Substitutions in a nanobody against a bifunctional deaminase-reductase domain protein

The starting design was a 119-residue nanobody with no reliably predicted position on its target, a bifunctional deaminase-reductase domain protein.

Target sequence: MGVLVYSAITSLDGYIADEKGNFDWAVPDAQVHAFINDLERSAGTYLYGRRMYETMAGWDDPEALPDQSPLSEEFSEIWRSADKVVYSTTLEAVSTARTRMEREFDPEAVHRMKAAAKRDLIVGGPGLAEHAFRARLVDECHLFVTPVVVGGGTRALPDGLRLDLELLAERRFDAGTVYLRYRVRNSDVAGAERNL

Starting nanobody: EVQLVESGGGVVQPGGSLRLSCAASGFTFSLNFMYWYRQAAGIERELIASIDNDGDADYVDSVKGRFTISRDNSENTMYLQMNSLRAEDTGLYYCATVQKMSNFAVRVWGQGTLVTVSS

Structure prediction before any mutation:
Amino acid sequence: MGVLVYSAITSLDGYIADEKGNFDWAVPDAQVHAFINDLERSAGTYLYGRRMYETMAGWDDPEALPDQSPLSEEFSEIWRSADKVVYSTTLEAVSTARTRMEREFDPEAVHRMKAAAKRDLIVGGPGLAEHAFRARLVDECHLFVTPVVVGGGTRALPDGLRLDLELLAERRFDAGTVYLRYRVRNSDVAGAERNL
Amino acid sequence: EVQLVESGGGVVQPGGSLRLSCAASGFTFSLNFMYWYRQAAGIERELIASIDNDGDADYVDSVKGRFTISRDNSENTMYLQMNSLRAEDTGLYYCATVQKMSNFAVRVWGQGTLVTVSS
């Protein structure tokens, strides 16, 4: 059974983009980028909404990466090797390798996908992730908390949803970013289920 | 594939003007912030202007009042109008955007266009 991971680089106050939609401060340095590549090297499947997919599609062509750094080349290989599932009612077609389109986010279909998966799944973008969180499908939350306060914008985590978490790991990076790995306790409603 | 292609660089005298263009493709241009950077010889690239998806602009102090960034979302093109050019403005000018990568972002660059301000 594969683990469904939500992963995000956030401001200290919990945003992936500011009020103007800027996320320039979330561009990782080499230390953080290498760590993300290590984490995602084991990913088998990416789940995207349309907007996130269109942003990521450029990784499909390693010769089209203007930033020809070794870290970007490695991430392109990781991304090309994984399956992609794109959830959209408006996208006409997909052109990237190992990519398929679904018209609706179906929690039962995602649950079967997790059960069949041999590698981890990563949900990209807070919009699609909110559907996965509300369906109790997200197993882990990986946050890269940057030393920036932006005061508003696009929330990294679902609004109006209580999540109970267990800390599994943490790491401090030299420039002040902190990685936090949490297990999501999906069996709980406002508290732990007694299953004794 | 994401592509950013700058044009409009050239040689100009001090006090002159140039208009740079950045043609963008391979992403939803209207949903992305766009940036101009410049690189003088022996110096790291520096951000000089940015424009959000609504057309609101920001500038560094050294170009404020002389440079104007703009965008045409129907043509997928960003512009930099450079007036009152100085010798210190000489360098390679790059357009850039930031693209999502799974759970973080990467900056994507054009190839650059050369601006030379000399008498």

All structures and outcomes were computed, by assessing predicted interfaces, rather than measured. Numbering is sequential along each chain. Each mutant was compared with the template, the best design so far. Residues belong to the nanobody unless assigned to the target.

1. According to the model, T28V+F33W+Y35R likely diminished binding. Neither this CDR1 mutant nor the template could be placed reliably, so contacts offered no explanation.

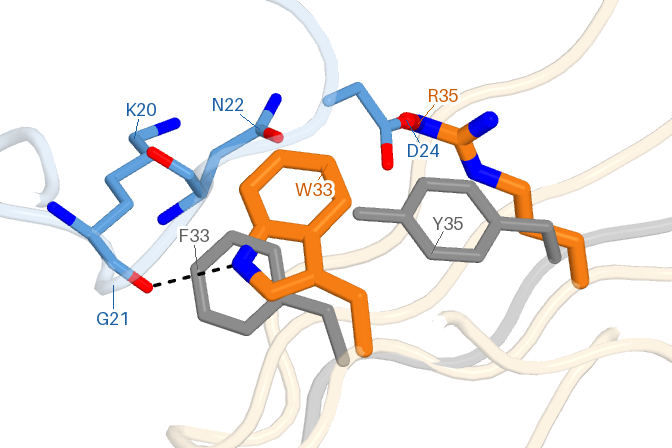
F33W+Y35R near target K20, G21, N22 and D24, with old side chains gray, new ones orange and target residues blue. Here and below, any dashes link polar atoms that lie close in one sampled model; the text goes by what most predictions agree on, which may be fewer bonds.

2. With L31V+F33L+V98Y, the complex was predicted to be less stable. Smaller CDR1 side chains and a new CDR3 ring left the binding mode, and thus the cause, unresolved.

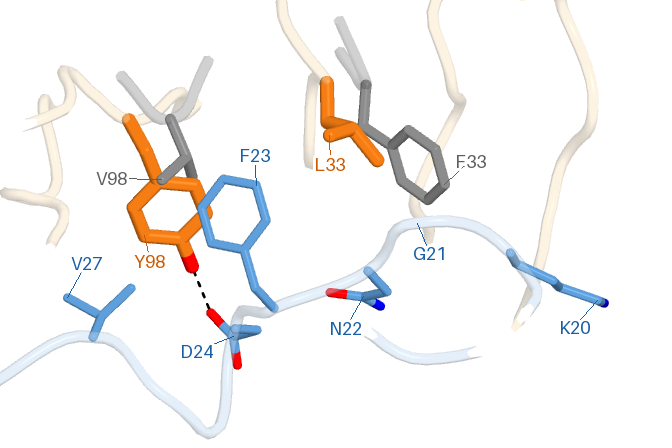
V98Y+F33L near target N22, F23, D24 and V27.

3. D56Y+F104N probably meant a loss in predicted affinity. CDR2 lost a charge and CDR3 an aromatic ring, but again no dependable interface emerged to interpret.

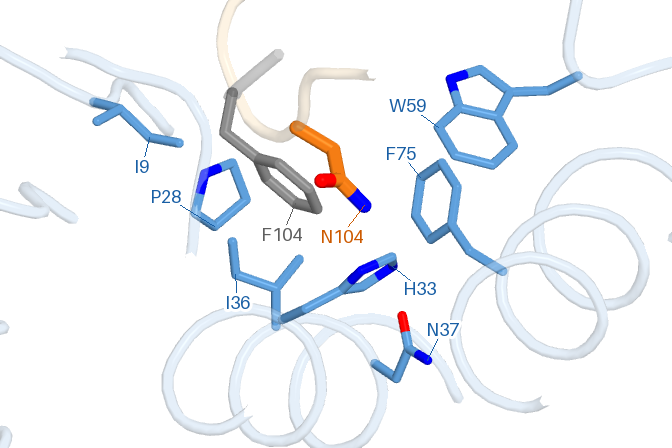
F104N near target P28, H33, I36 and F75.

4. After N32Y+S102N, the nanobody was expected to bind far more tightly. It now took a defined position, with N102 in CDR3 hydrogen-bonding to target E40 and Y48 and resting against target Y46. Y32 in CDR1 only grazed target T55. The amide, reaching farther than serine, plausibly anchored the loop, although neither substitution was tested alone. This mutant became the template.

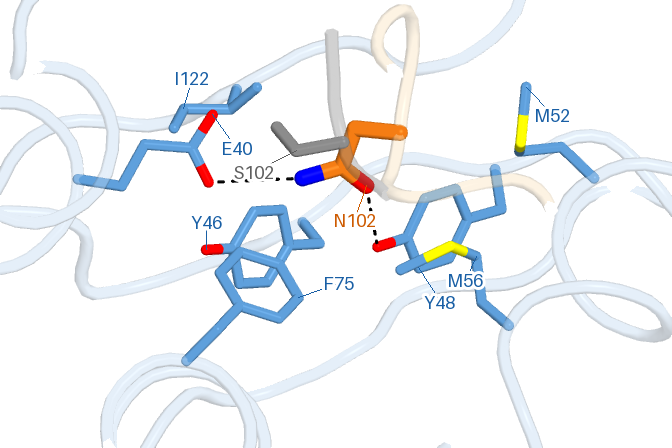
S102N near target E40, Y46 and Y48.

5. The model indicated that K100R+N102D+A105I likely diminished binding greatly. The defined position was lost. K100 had contacted target F23, T55 and W59, and A105 had lain against target F23. Aspartate at 102 may have repelled target E40, previously a hydrogen-bond partner.

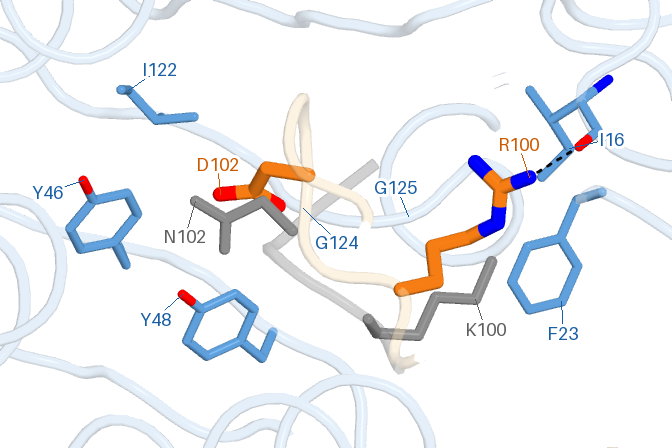
N102D+K100R near target I16, F23, Y46 and Y48.

6. With M101W+N103R+A105L, the modelled complex was far less stable. No reliable arrangement remained. M101 had met target H33, W59 and F75, while N103 had hydrogen-bonded to the backbone of target S7 and G125. Enlarging three CDR3 side chains may have overfilled the site.

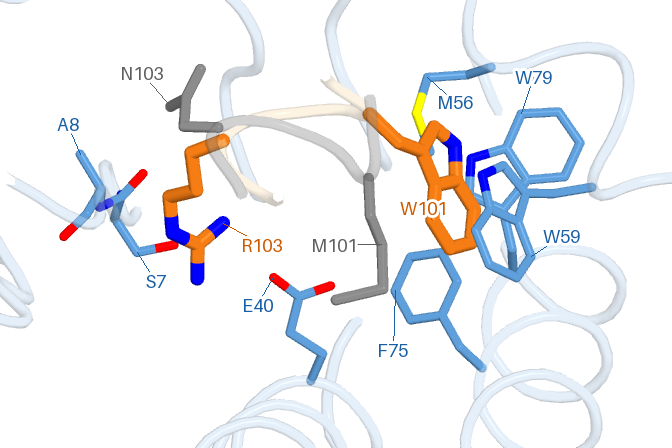
N103R+M101W overlaid on the template's pose, near target S7, E40, W59 and F75.

7. Y32V+F33V+R107K probably brought a large loss in predicted affinity. Placement became uncertain. F33 had covered the target loop at K20, G21 and N22, and R107 had hydrogen-bonded to the backbone of target D24. The shorter replacements perhaps could not maintain this grip.

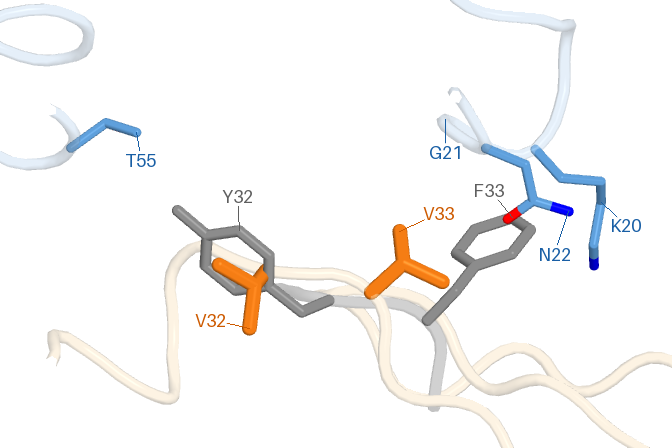
F33V+Y32V near target K20, G21, N22 and T55.

8. After Y35N+K100D+N102I, the nanobody was expected to bind more loosely. It shifted on the target, and N35 lost the tyrosine's hydrogen bond to target N22 and contact with target D24. D100 left target F23, while I102 traded hydrogen bonds for packing against target S7, A8, I9 and I36. New CDR1 contacts with target G58 and P66 apparently did not compensate.

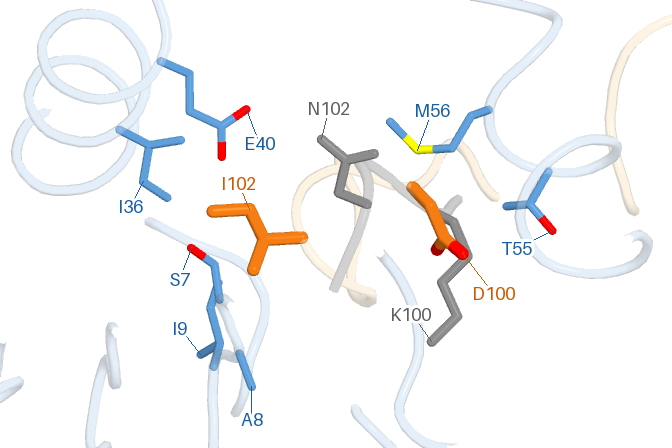
N102I+K100D near target S7, I9, I36, T55 and M56.

9. By the model's account, Q99L+N103F+F104L likely enhanced binding. F103 gave up the asparagine's hydrogen bonds and took over the pocket formerly held by F104, lined by target S7, A8, I9, I36 and F144. L104 settled against target P28, H33, I36 and F75, while L99 brushed target F23. Filling adjacent, largely nonpolar sites may have outweighed the lost bonds, including that between N102 and target E40. All three substitutions were carried forward.

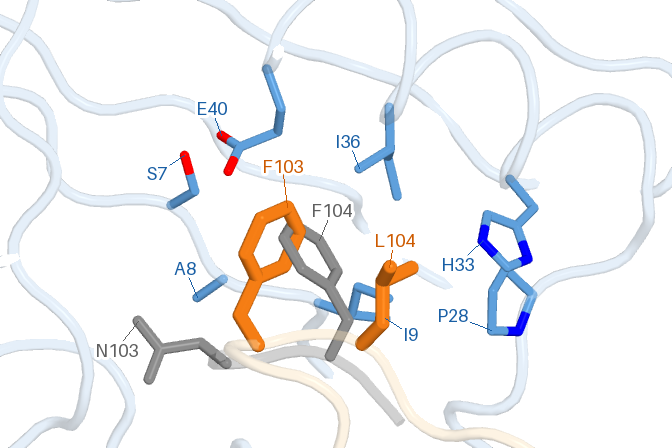
N103F+F104L near target A8, I9, P28, H33 and I36.

10. With Y32F+F33Y+Y35R, the complex was predicted to be far less stable. R35 kept a hydrogen bond to target N22 and gained a salt bridge with target D24. However, position 32 lost target F23, position 33 lost target K20 and G21, and R107 lost target V27, suggesting that packing mattered more than the added charge pair.

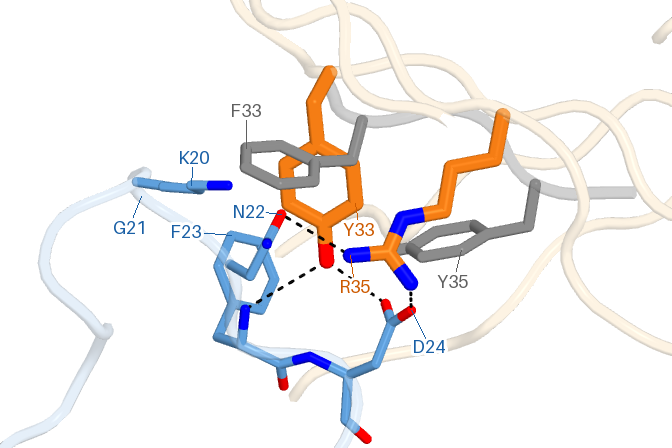
F33Y+Y35R near target K20, G21, N22 and D24.

11. F33I+D58Y probably caused a steep fall in predicted affinity. The mutant had no dependable orientation. Tyrosine could not reproduce the salt bridge from D58 in CDR2 to target K20, and branched isoleucine may have covered the same target loop less well than a flat ring.

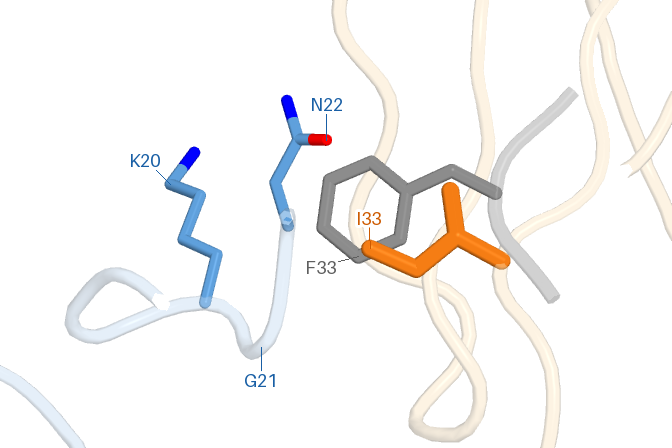
F33I near target K20, G21 and N22.

12. After Y35F+L104Y+R107Y, much looser binding was expected. The interface was no longer defined. The substitutions removed the groups that had hydrogen-bonded to target N22 and the backbone of target D24, and tyrosine may have fitted poorly in the leucine's place beside target P28 and H33.

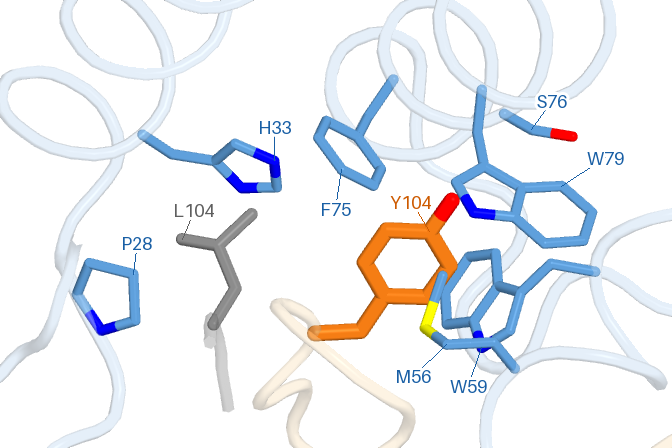
L104Y overlaid on the template's pose, near target P28, H33 and F75.

13. According to the model, F33N+F103N likely diminished binding severely. The nanobody could not be positioned with confidence. Small polar amides presumably could not replace the rings on the target's K20–N22 loop and in its pocket at I9, I36 and F144. Asparagine had served at 103 earlier, but F104 had then filled that pocket.

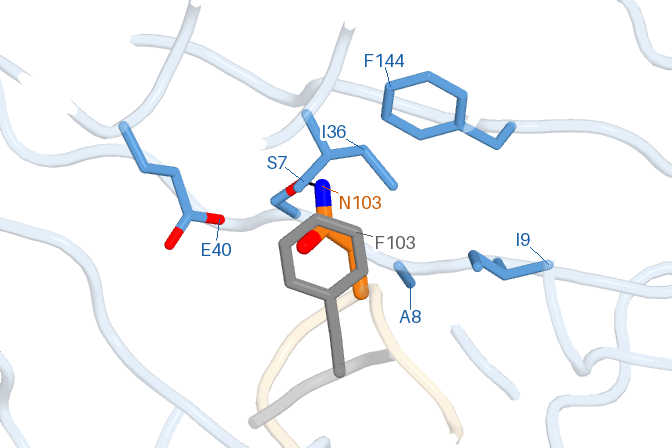
F103N near target I9, I36 and F144.

14. With F33E+A105Y, the computed complex was much less stable. Its geometry became uncertain. A105 had nestled against target F23, A26 and V27, where tyrosine may have been too bulky, and position 33 again lost its aromatic face.

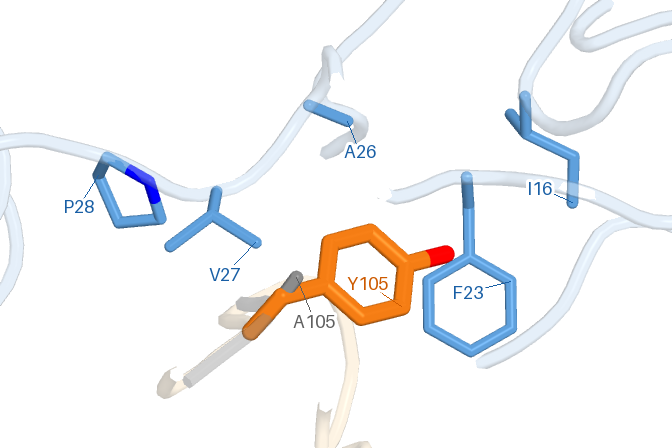
A105Y near target F23, A26 and V27.

15. Y35E+V106W probably meant a large loss in predicted affinity. No trustworthy binding mode remained. Glutamate may have repelled target D24, which Y35 had contacted. V106 had only skimmed target V27 and S72, but such light contact did not necessarily imply room for tryptophan.

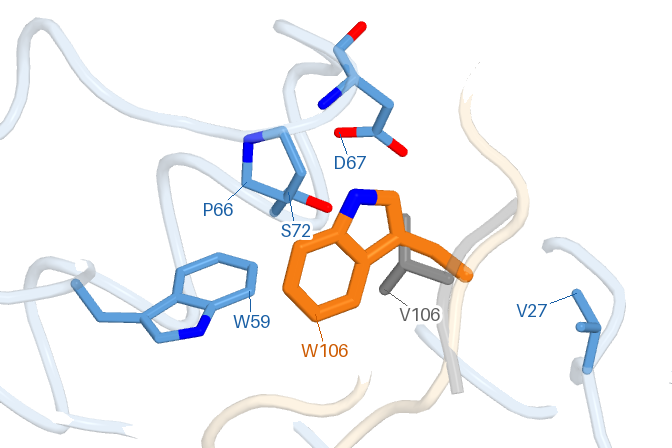
V106W overlaid on the template's pose, near target V27, P66 and S72.

16. After M101Y+V106A, the nanobody was expected to bind far more loosely. Y101 kept the methionine's contact with target W59 but lost target S72 and F75, and both new residues met target P66. Hydrogen bonds from K100 to target W59 and from N102 to target Y48 also disappeared, suggesting that neighboring CDR3 residues had been displaced.

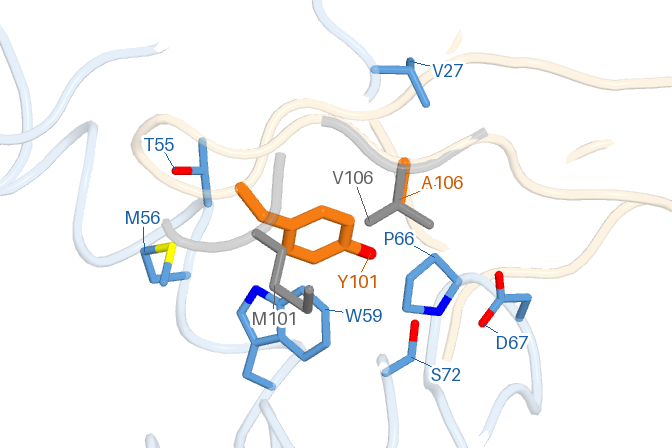
M101Y+V106A near target W59, P66 and S72.

17. The model indicated that F33V+D58E likely diminished binding greatly. V33 still touched target G21 and N22 but no longer target K20, with which E58 preserved the salt bridge. Contacts were even gained elsewhere, so the size of the loss was not explained.

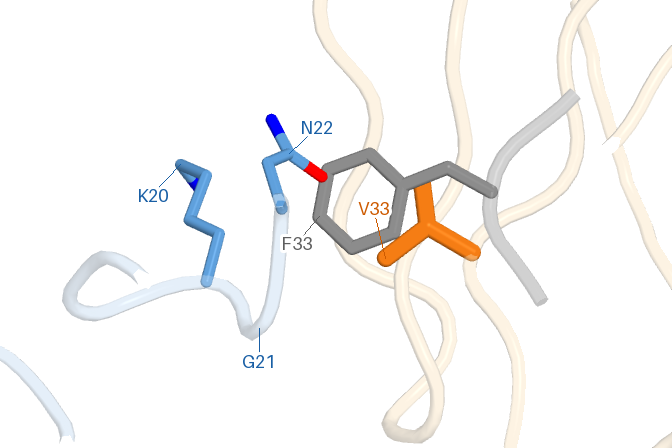
F33V near target K20, G21 and N22.

18. With N53P+K100R+A105P, the complex was predicted to be more stable. R100 stayed against target F23 and hydrogen-bonded to the backbone of target I16, whereas K100 had made a backbone hydrogen bond with target W59. P105 kept the alanine's contacts, position 53 in CDR2 still had no steady partner, and L104 lost target F75. The prolines may have stiffened their loops, though no contribution was isolated. K100R had also appeared in mutant 5, so that loss plausibly reflected its companions or the earlier template. All three substitutions were kept.

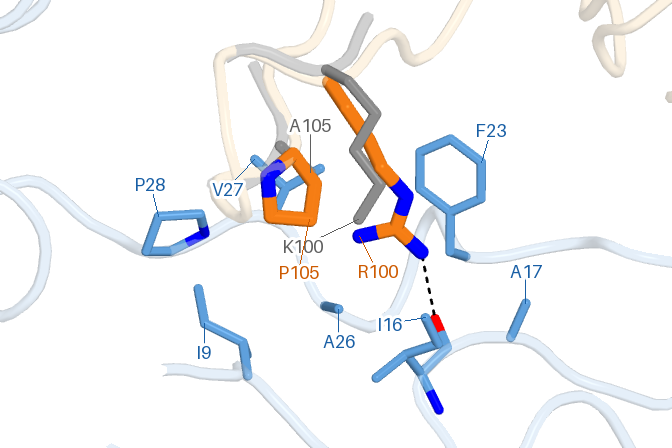
K100R+A105P near target I16, F23, A26 and V27.

Mutant 18 was the best design overall, with a confidently modelled interface and far better predicted binding than the start. It carried N32Y+N53P+Q99L+K100R+S102N+N103F+F104L+A105P.

Final sequence: EVQLVESGGGVVQPGGSLRLSCAASGFTFSLYFMYWYRQAAGIERELIASIDPDGDADYVDSVKGRFTISRDNSENTMYLQMNSLRAEDTGLYYCATVLRMNFLPVRVWGQGTLVTVSS

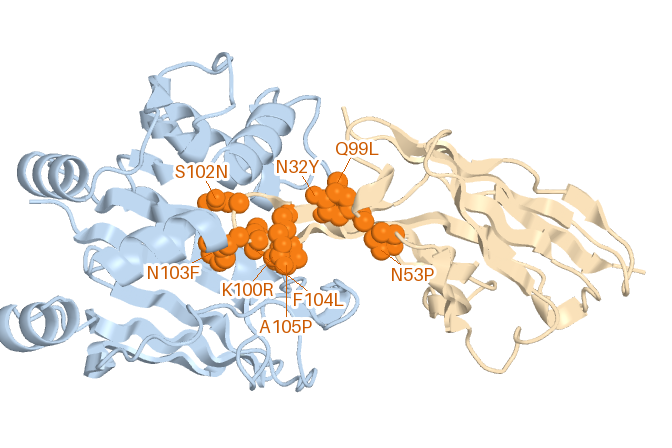
The final complex, with the target pale blue, the nanobody pale orange and side chains differing from the start as orange spheres.

The predictions favored a largely hydrophobic CDR3 with selected polar anchors. Phenylalanine at 103 filled the pocket at target I9, I36 and F144, leucine at 104 met target P28 and H33, and flexible methionine at 101 reached target S72 and F75. A compact alanine or proline suited 105. Neutral asparagine at 102 hydrogen-bonded to target Y48, and a long basic side chain at 100 lay against target F23. Along the target's K20–D24 stretch, the predictions favored aromatic Y32, F33 and Y35, acidic D58 and basic R107.

They disfavored bulky residues at 101, 105 and 106, aspartate or isoleucine at 102, and every mutant that replaced F33, Y35, D58 or R107. Because substitutions always came in combination, each single-position preference remained an inference.